# A nanobody against a recombinase domain

Our target was a resolvase/invertase-type recombinase catalytic domain-containing protein from Streptosporangiaceae, possibly just one domain of it.

Target sequence: MITDDMLHTVLRRRAAGERVHDIRKDLIIPTGKRKGGNPSPASIYRALAGYEKSQAYPESAEAARAEFAELRLATG

Starting nanobody: QVQLQESGGGLVQAGGSLRLSCVASGRTFSSAMMVWFRQAPGKERKFVAAIYIRPKFYAESVKGRFTISRDNAKNTVHLQMNSLKPEDTAVYYCHSLGLLSDERYWGKGTQVTVSS

Predicted starting complex, target first:
Amino acid sequence: MITDDMLHTVLRRRAAGERVHDIRKDLIIPTGKRKGGNPSPASIYRALAGYEKSQAYPESAEAARAEFAELRLATG
Amino acid sequence: QVQLQESGGGLVQAGGSLRLSCVASGRTFSSAMMVWFRQAPGKERKFVAAIYIRPKFYAESVKGRFTISRDNAKNTVHLQMNSLKPEDTAVYYCHSLGLLSDERYWGKGTQVTVSS
């Protein structure tokens, strides 16, 4: 549900001081039953928790590299 | 209680370099997002650079000139500032954000003055 592009946007705007509540309003779910809607705050926090685990644990290094590469590509 | 202490500010000529440091005490911050903000006189505080566990983010005005880094063993974040311009003159604040907890902490700031 939360795409890599959406996650990068969340990370960047959180760094700049914005609240999840405000960021989610600019995020659009691209596919599925909820297409066109905004992701819930809960789904954003779950995505952040998953991202943190993928960054912190060596056994997930290949998954983390893939996510990181996609995140970098999406931003520029 | 988390405390953030900035250091490394000062007066430097345009084109020069400074390296800011921010030391966190009280809690481990290895998974917090660490951020530098700056505030020029009479202006709002503005984002400069951030580092999460691995990814880094920069304001467009500082890309290519500033580099953020972290040393989790020492609970320290650095901001290497090269090719400084008078427009970079500001108080620089270290900021810690827990992405899951939404806890926020601020340092007291360190003055950077770039003379022409």

The site was mostly helical. The nanobody's CDR1 and framework covered target A15 and A16, CDR2 reached from target L11 and R12 to Y51, E52 and Q55, and CDR3 lay against target R14, Y45, L48 and A49. Numbering runs sequentially along each chain, with no antibody scheme.

The structures and binding effects you will meet are all a model's predictions, and none was measured. A script chose the mutations, always in the nanobody, and each variant was built on the best design so far, which I'll call the baseline.

## CDR3 and its neighbours around target R14

The first set, F57I/D102W, was predicted to underperform the baseline by a wide margin. Binder F57 had rested on target L11 and R12, while binder D102 had formed a salt bridge with target R14 and a hydrogen bond with Y45. Tryptophan cannot supply that charge, but the model found no reliable pose, so we cannot say what replaced those contacts.

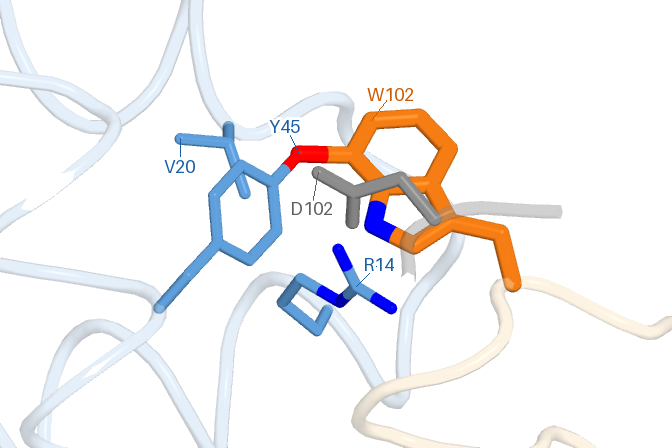
D102W near target R14, V20 and Y45, with the old side chain gray, the new one orange and target residues blue. Dashes in these pictures mark polar contacts in a single prediction; some don't hold up in repeat predictions, and the text doesn't count them.

With V35W/D102W in place, predicted binding fell steeply, again without a trustworthy pose. Binder V35 had sat against target A15, where tryptophan may be too bulky. The shared D102W cast suspicion on losing the aspartate, though neither variant tested that alone.

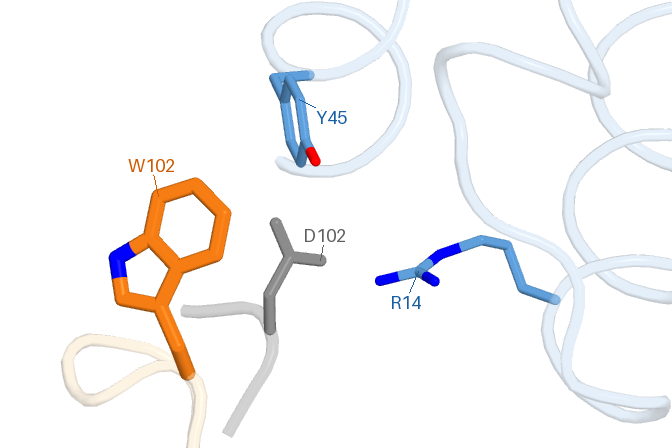
D102W laid onto the earlier design's pose, beside target R14 and Y45.

The S31R/Y52L/D102G variant was compared with the baseline, and its predicted binding was judged far worse. In CDR1, R31 turned a hydrogen bond with target E52 into a salt bridge. In CDR2, L52 kept target Y51 but let go of L11, and in CDR3, G102 merely grazed target R14. Losing the aspartate apparently mattered even without a bulky replacement.

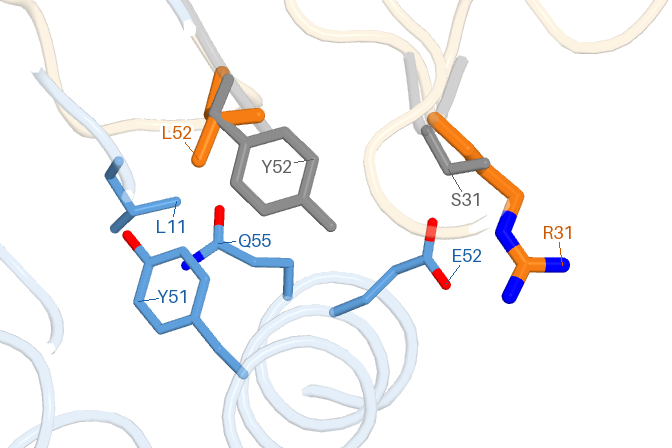
Y52L and S31R with target L11, Y51, E52 and Q55.

The set L99N/R104K was expected to perform far below the baseline. Binder L99 had lain against target R14; asparagine instead hydrogen-bonded to R14 through its own backbone, and to the backbone of target L48. Binder K104 lost arginine's hydrogen bond to the target G17 backbone. The new polar contacts may have been a poor trade for leucine's nonpolar surface.

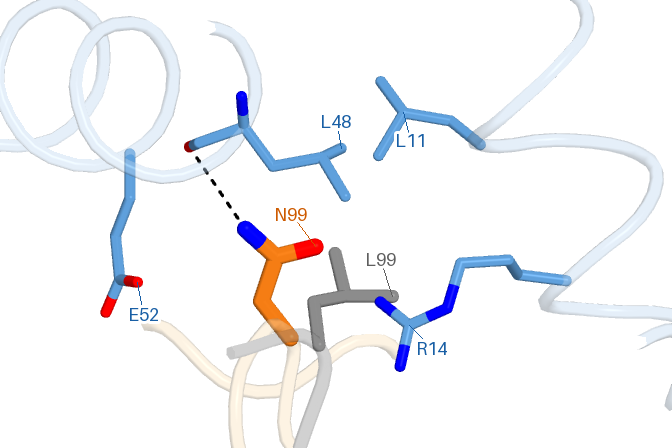
L99N among target L11, R14, L48 and E52.

## CDR2 and the face bearing target Y51 and E52

With P55Q/L100F in place, modelled binding fell. Binder P55 had touched target Y51 and F68; glutamine hydrogen-bonded to Y51 but left F68. Binder F100 kept leucine's contacts with target L48 and A49 and reached Y45, while binder D102 lost its hold on that tyrosine. Perhaps the ring crowded the aspartate away.

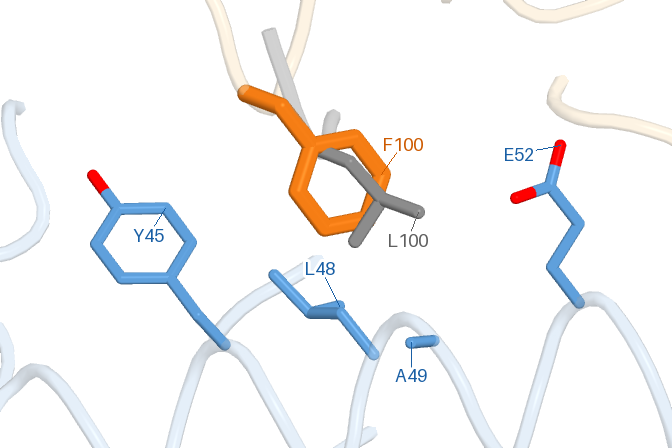
L100F beside target Y45, L48, A49 and E52.

For M33I/P55L/R104Q, predicted binding was judged worse than the baseline's. Binder I33 added target R14 to methionine's contacts with L11 and A15, binder L55 exchanged target F68 for H8, and Q104 had no lasting contact. Both replacements for proline had now lost F68, so its rigid ring may have helped position CDR2.

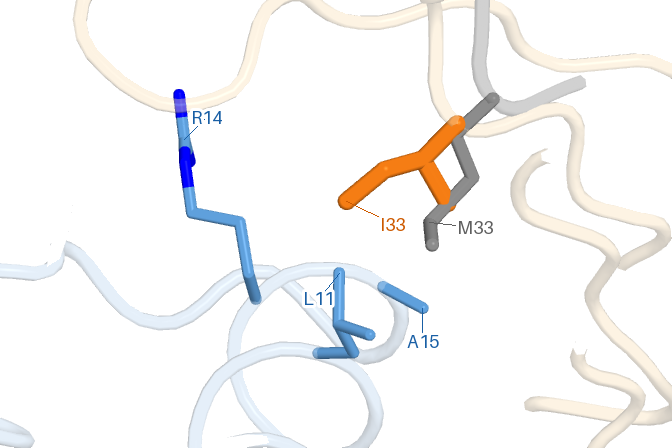
M33I with target L11, R14 and A15.

The pair Y52R/L99V was predicted to underperform the baseline. Binder R52 formed a salt bridge with target E52, but gave up tyrosine's packing on L11 and Y51, and binder S31 lost its own bond to E52. Binder V99 touched target E52 and made a backbone hydrogen bond to R14. Here the added polar bonds did not seem to repay the lost packing.

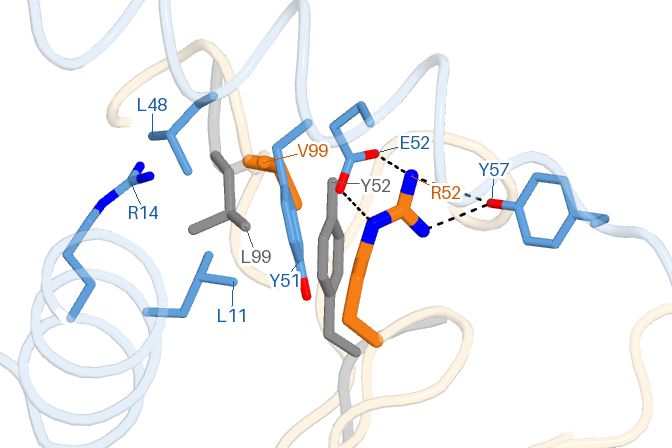
L99V and Y52R near target L11, R14, L48, Y51, E52 and Y57.

With S31R/K56L in place, predicted binding rose, and we had a new baseline. Binder R31 again formed a salt bridge with target E52, this time with binder Y52 and D102 retained. Binder L56 just brushed target Y51, where lysine had made no stable contact. The charge pairing is an appealing explanation, but the leucine may share the credit.

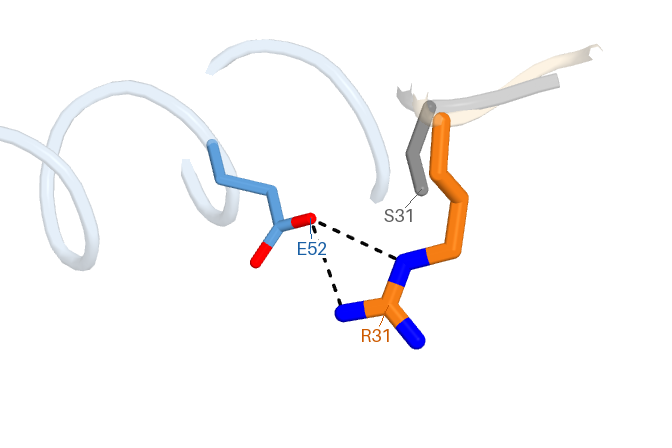
S31R beside target E52.

The T28D/I53F/G98N variant was judged better than that baseline in predicted binding, and it too was carried forward. Binder I53 had by then touched only target Q55, whereas phenylalanine spread across E52, Q55 and A56. Binder D28 stayed off the target, and N98 only skimmed target R14, losing glycine's backbone bond, while neighbouring L99 settled onto target R14 and L48. Broader packing was the likeliest benefit.

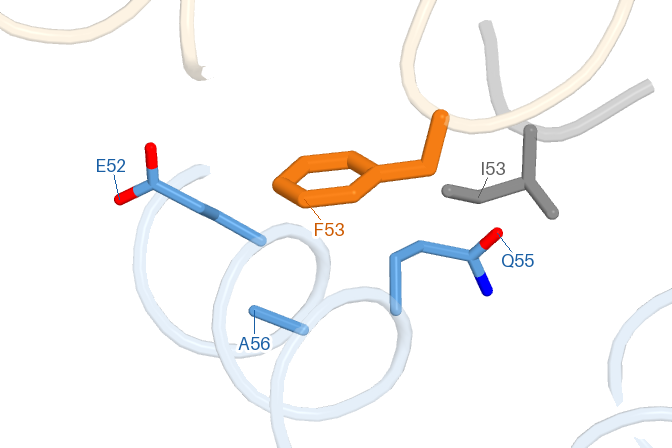
I53F against target E52, Q55 and A56.

## The surface around target L11, R12 and R14

The set L97W/N98H was computed to underperform the baseline. Binder W97 extended leucine's contact with target R14 to A15 and L48, while H98 made no persistent contact. However, binder L99 came off R14, F57 off A15 and F53 off E52. The large ring may have gained surface at its neighbours' expense.

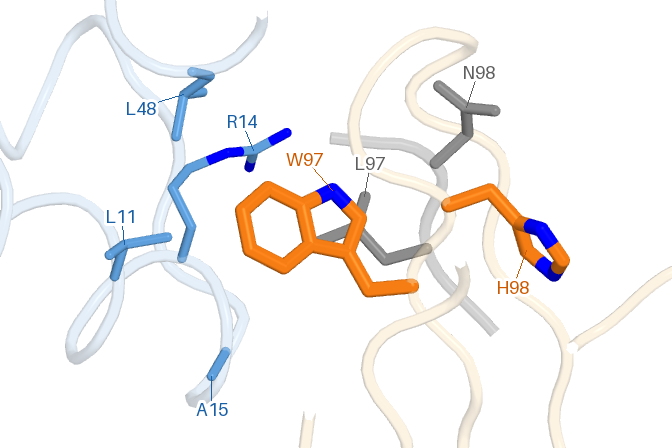
L97W and N98H near target L11, R14, A15 and L48.

With F57W/R104N in place, expected binding dropped. Binder F57 had spanned target L11, R12 and A15, but tryptophan held only R12. Binder N104 rested on target G17 without arginine's hydrogen bond. A bigger aromatic at position 57 had covered less of the target, which suggested that shape mattered.

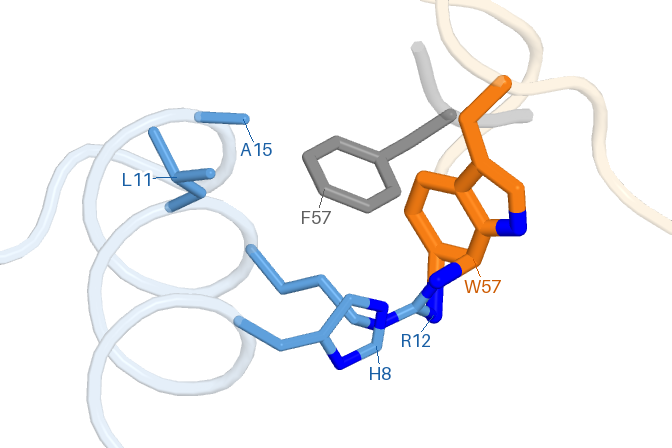
F57W with target H8, L11, R12 and A15.

When F57M/L99V/L100A was compared with the baseline, its predicted binding came out worse. Binder M57 also kept only target R12. Binder V99 traded packing on target R14 and L48 for a backbone bond to R14, and A100 reached only target A49. Both shortened side chains had left target L48, a plausible part of the cost.

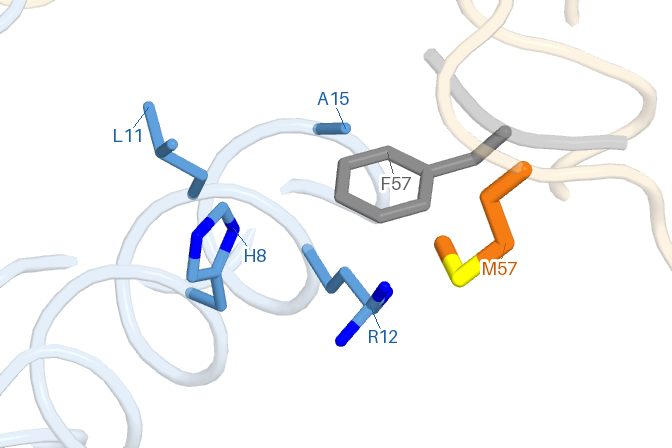
F57M with target H8, L11, R12 and A15.

The pair A32D/R104S was predicted to outperform the baseline and took its place. Binder R104 had bonded to the target G17 backbone, but had also held a positive charge near target R14. Serine gave up both, and binder position 32 made no stable contact before or after. Less repulsion may have helped, yet glutamine and asparagine had also removed that charge in variants that lost. The contacts leave this gain largely unexplained.

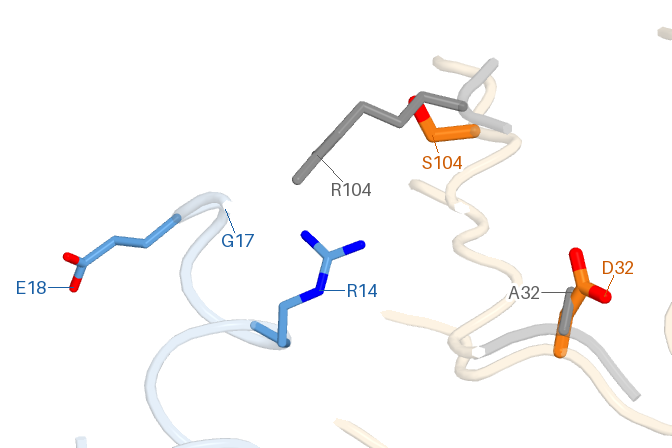
R104S and A32D, with target R14, G17 and E18.

## The packing side chains of CDR2 and CDR3

With F53V/D102L in place, predicted binding fell sharply. Binder V53 kept target Q55 but no longer reached E52 or A56. Binder L102 hardly met target Y45 and had no charge to offer R14. Leucine is close to aspartate in size, which pointed to chemistry at position 102, although the lost phenylalanine may have mattered too.

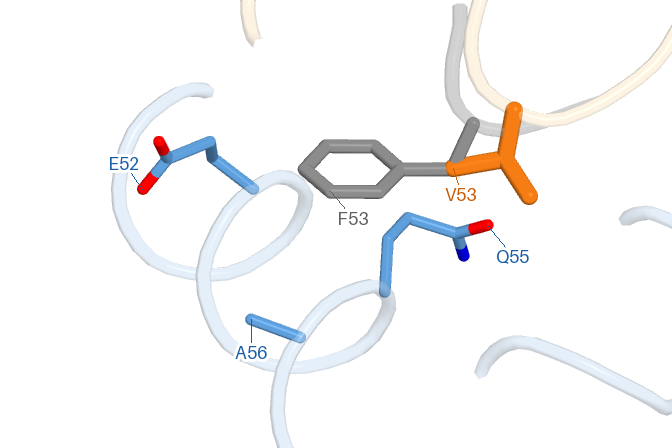
F53V beside target E52, Q55 and A56.

The L99T/L100G variant was judged far worse than the baseline in modelled binding. Binder T99 made a backbone bond to target R14, and G100 only grazed target Y45. The leucines' packing on target R14, L48 and A49 was gone, as was binder D102's on Y45. That fitted the idea that these leucines seat CDR3 on the target.

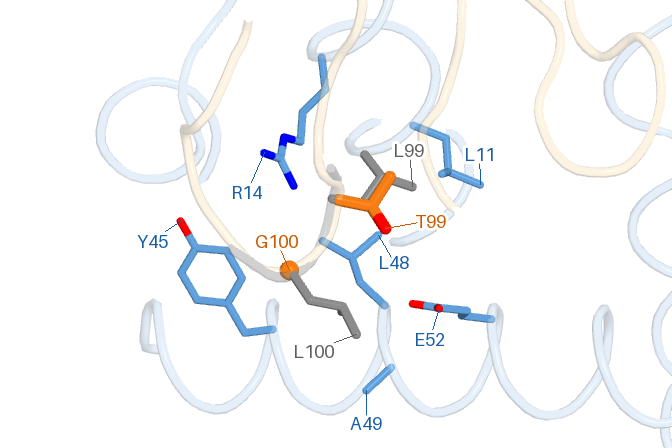
L99T and L100G among target L11, R14, Y45, L48, A49 and E52.

The set M33R/L97Y/L99P was predicted to fall far short of the baseline, and no dependable pose emerged. Binder M33 had touched target A15, and L97 and L99 had both leaned on target R14. Arginine could bring like charge near R14, and proline could distort the loop, but those remain guesses.

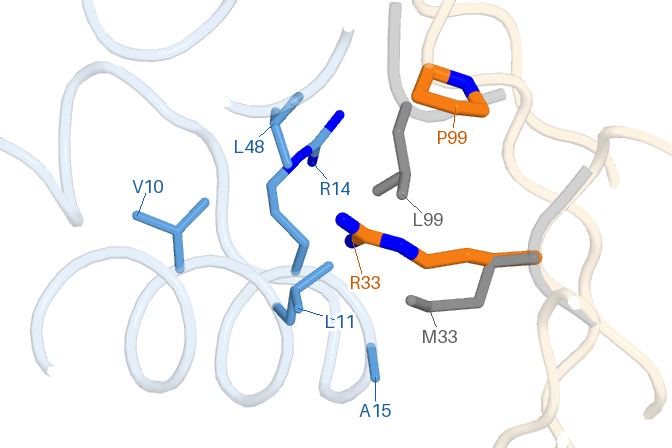
L99P and M33R laid onto the earlier design's pose, near target V10, L11, R14, A15 and L48.

With R54D/Y58D/L100I in place, predicted binding stayed about level, so the baseline stood. Binder I100 kept leucine's contacts with target L48 and A49. Binder R54 had come to lie against target R65, a like charge; aspartate ended that contact without forming a salt bridge. Binder position 58 stayed clear of the target. The conservative swap at 100 appeared to be tolerated.

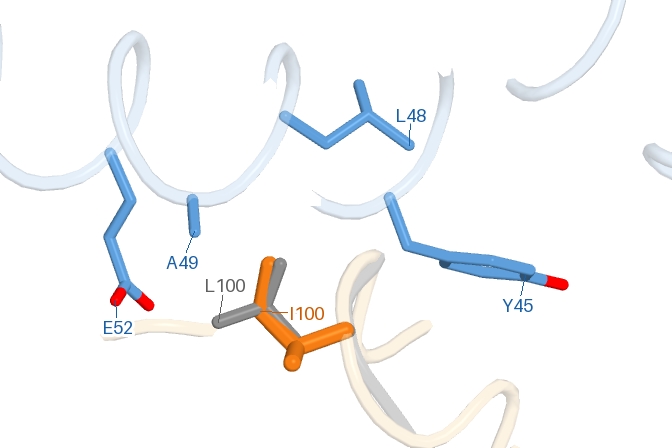
L100I with target Y45, L48, A49 and E52.

For A50L/L56F/F57L, binding was predicted to be worse than the baseline's, and the pose shifted. Binder L50 pressed on target A15, which alanine had scarcely reached. Binder L56, by now resting on target F68, gave way to a phenylalanine on H8 and L11. Binder F57 had covered those residues along with target R12, and L57 kept only R12. Moving the ring along the loop did not seem to reproduce its fit.

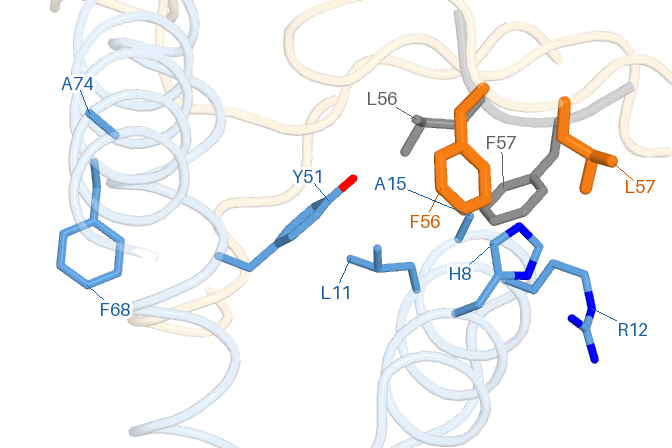
F57L and L56F near target H8, L11, R12, A15, Y51, F68 and A74.

The pair F53Y/N98G was expected to underperform the baseline. Binder Y53 held target Q55 and A56 but lost E52. Binder G98 only brushed target R14, just as asparagine had, yet L99 stopped packing on target R14 and L48. The added hydroxyl or a more flexible CDR3 could have been responsible.

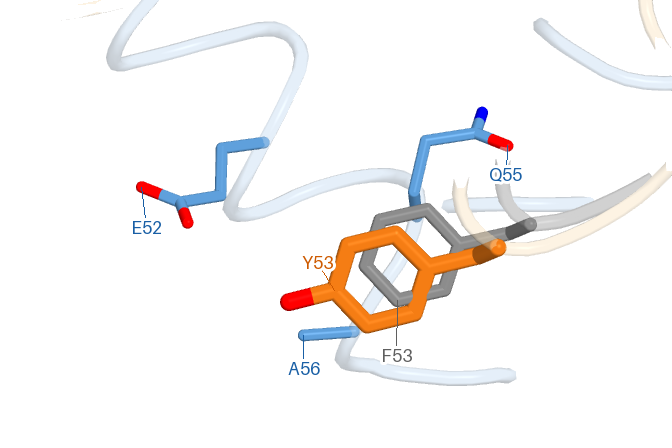
F53Y beside target E52, Q55 and A56.

## The interface as a whole

The best design was therefore the baseline reached with A32D/R104S. It carried T28D/S31R/A32D/I53F/K56L/G98N/R104S, had a confidently modelled interface, and was predicted to bind far better than the starting nanobody.

Final sequence: QVQLQESGGGLVQAGGSLRLSCVASGRDFSRDMMVWFRQAPGKERKFVAAIYFRPLFYAESVKGRFTISRDNAKNTVHLQMNSLKPEDTAVYYCHSLNLLSDESYWGKGTQVTVSS

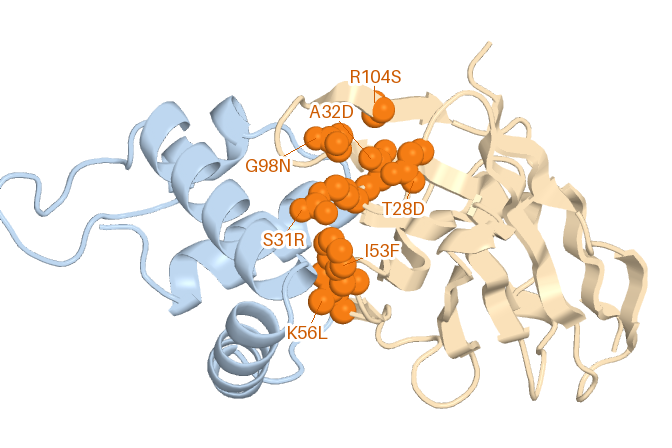
The whole final complex, with the target pale blue, the binder pale orange and the side chains that differ from the start as orange spheres.

So what did this target want? Mutations always came in groups, so these preferences are inferences. In CDR3, the predictions favored aspartate at binder position 102, pairing with target R14 and Y45; every variant without it fared far worse. They favored leucines at 97 and 99 against target R14, and leucine or isoleucine at 100 over target L48 and A49.

In CDR2, they favored phenylalanine at 53 across target E52, Q55 and A56, and at 57 across target H8, L11 and R12. Binder Y52 lay against target Y51, with proline kept at 55 and L56 meeting target F68. In CDR1, they favored arginine at 31 opposite target E52, while binder M33, V35, F37 and F47 covered target A15 and A16. Serine at 104 also featured in the best design, with no clear contact to explain it.

The predictions argued against losing the charge at 102, shrinking the CDR3 leucines or making them polar, trading nonpolar packing for extra hydrogen bonds, and putting larger rings at 35, 57, 97 or 100.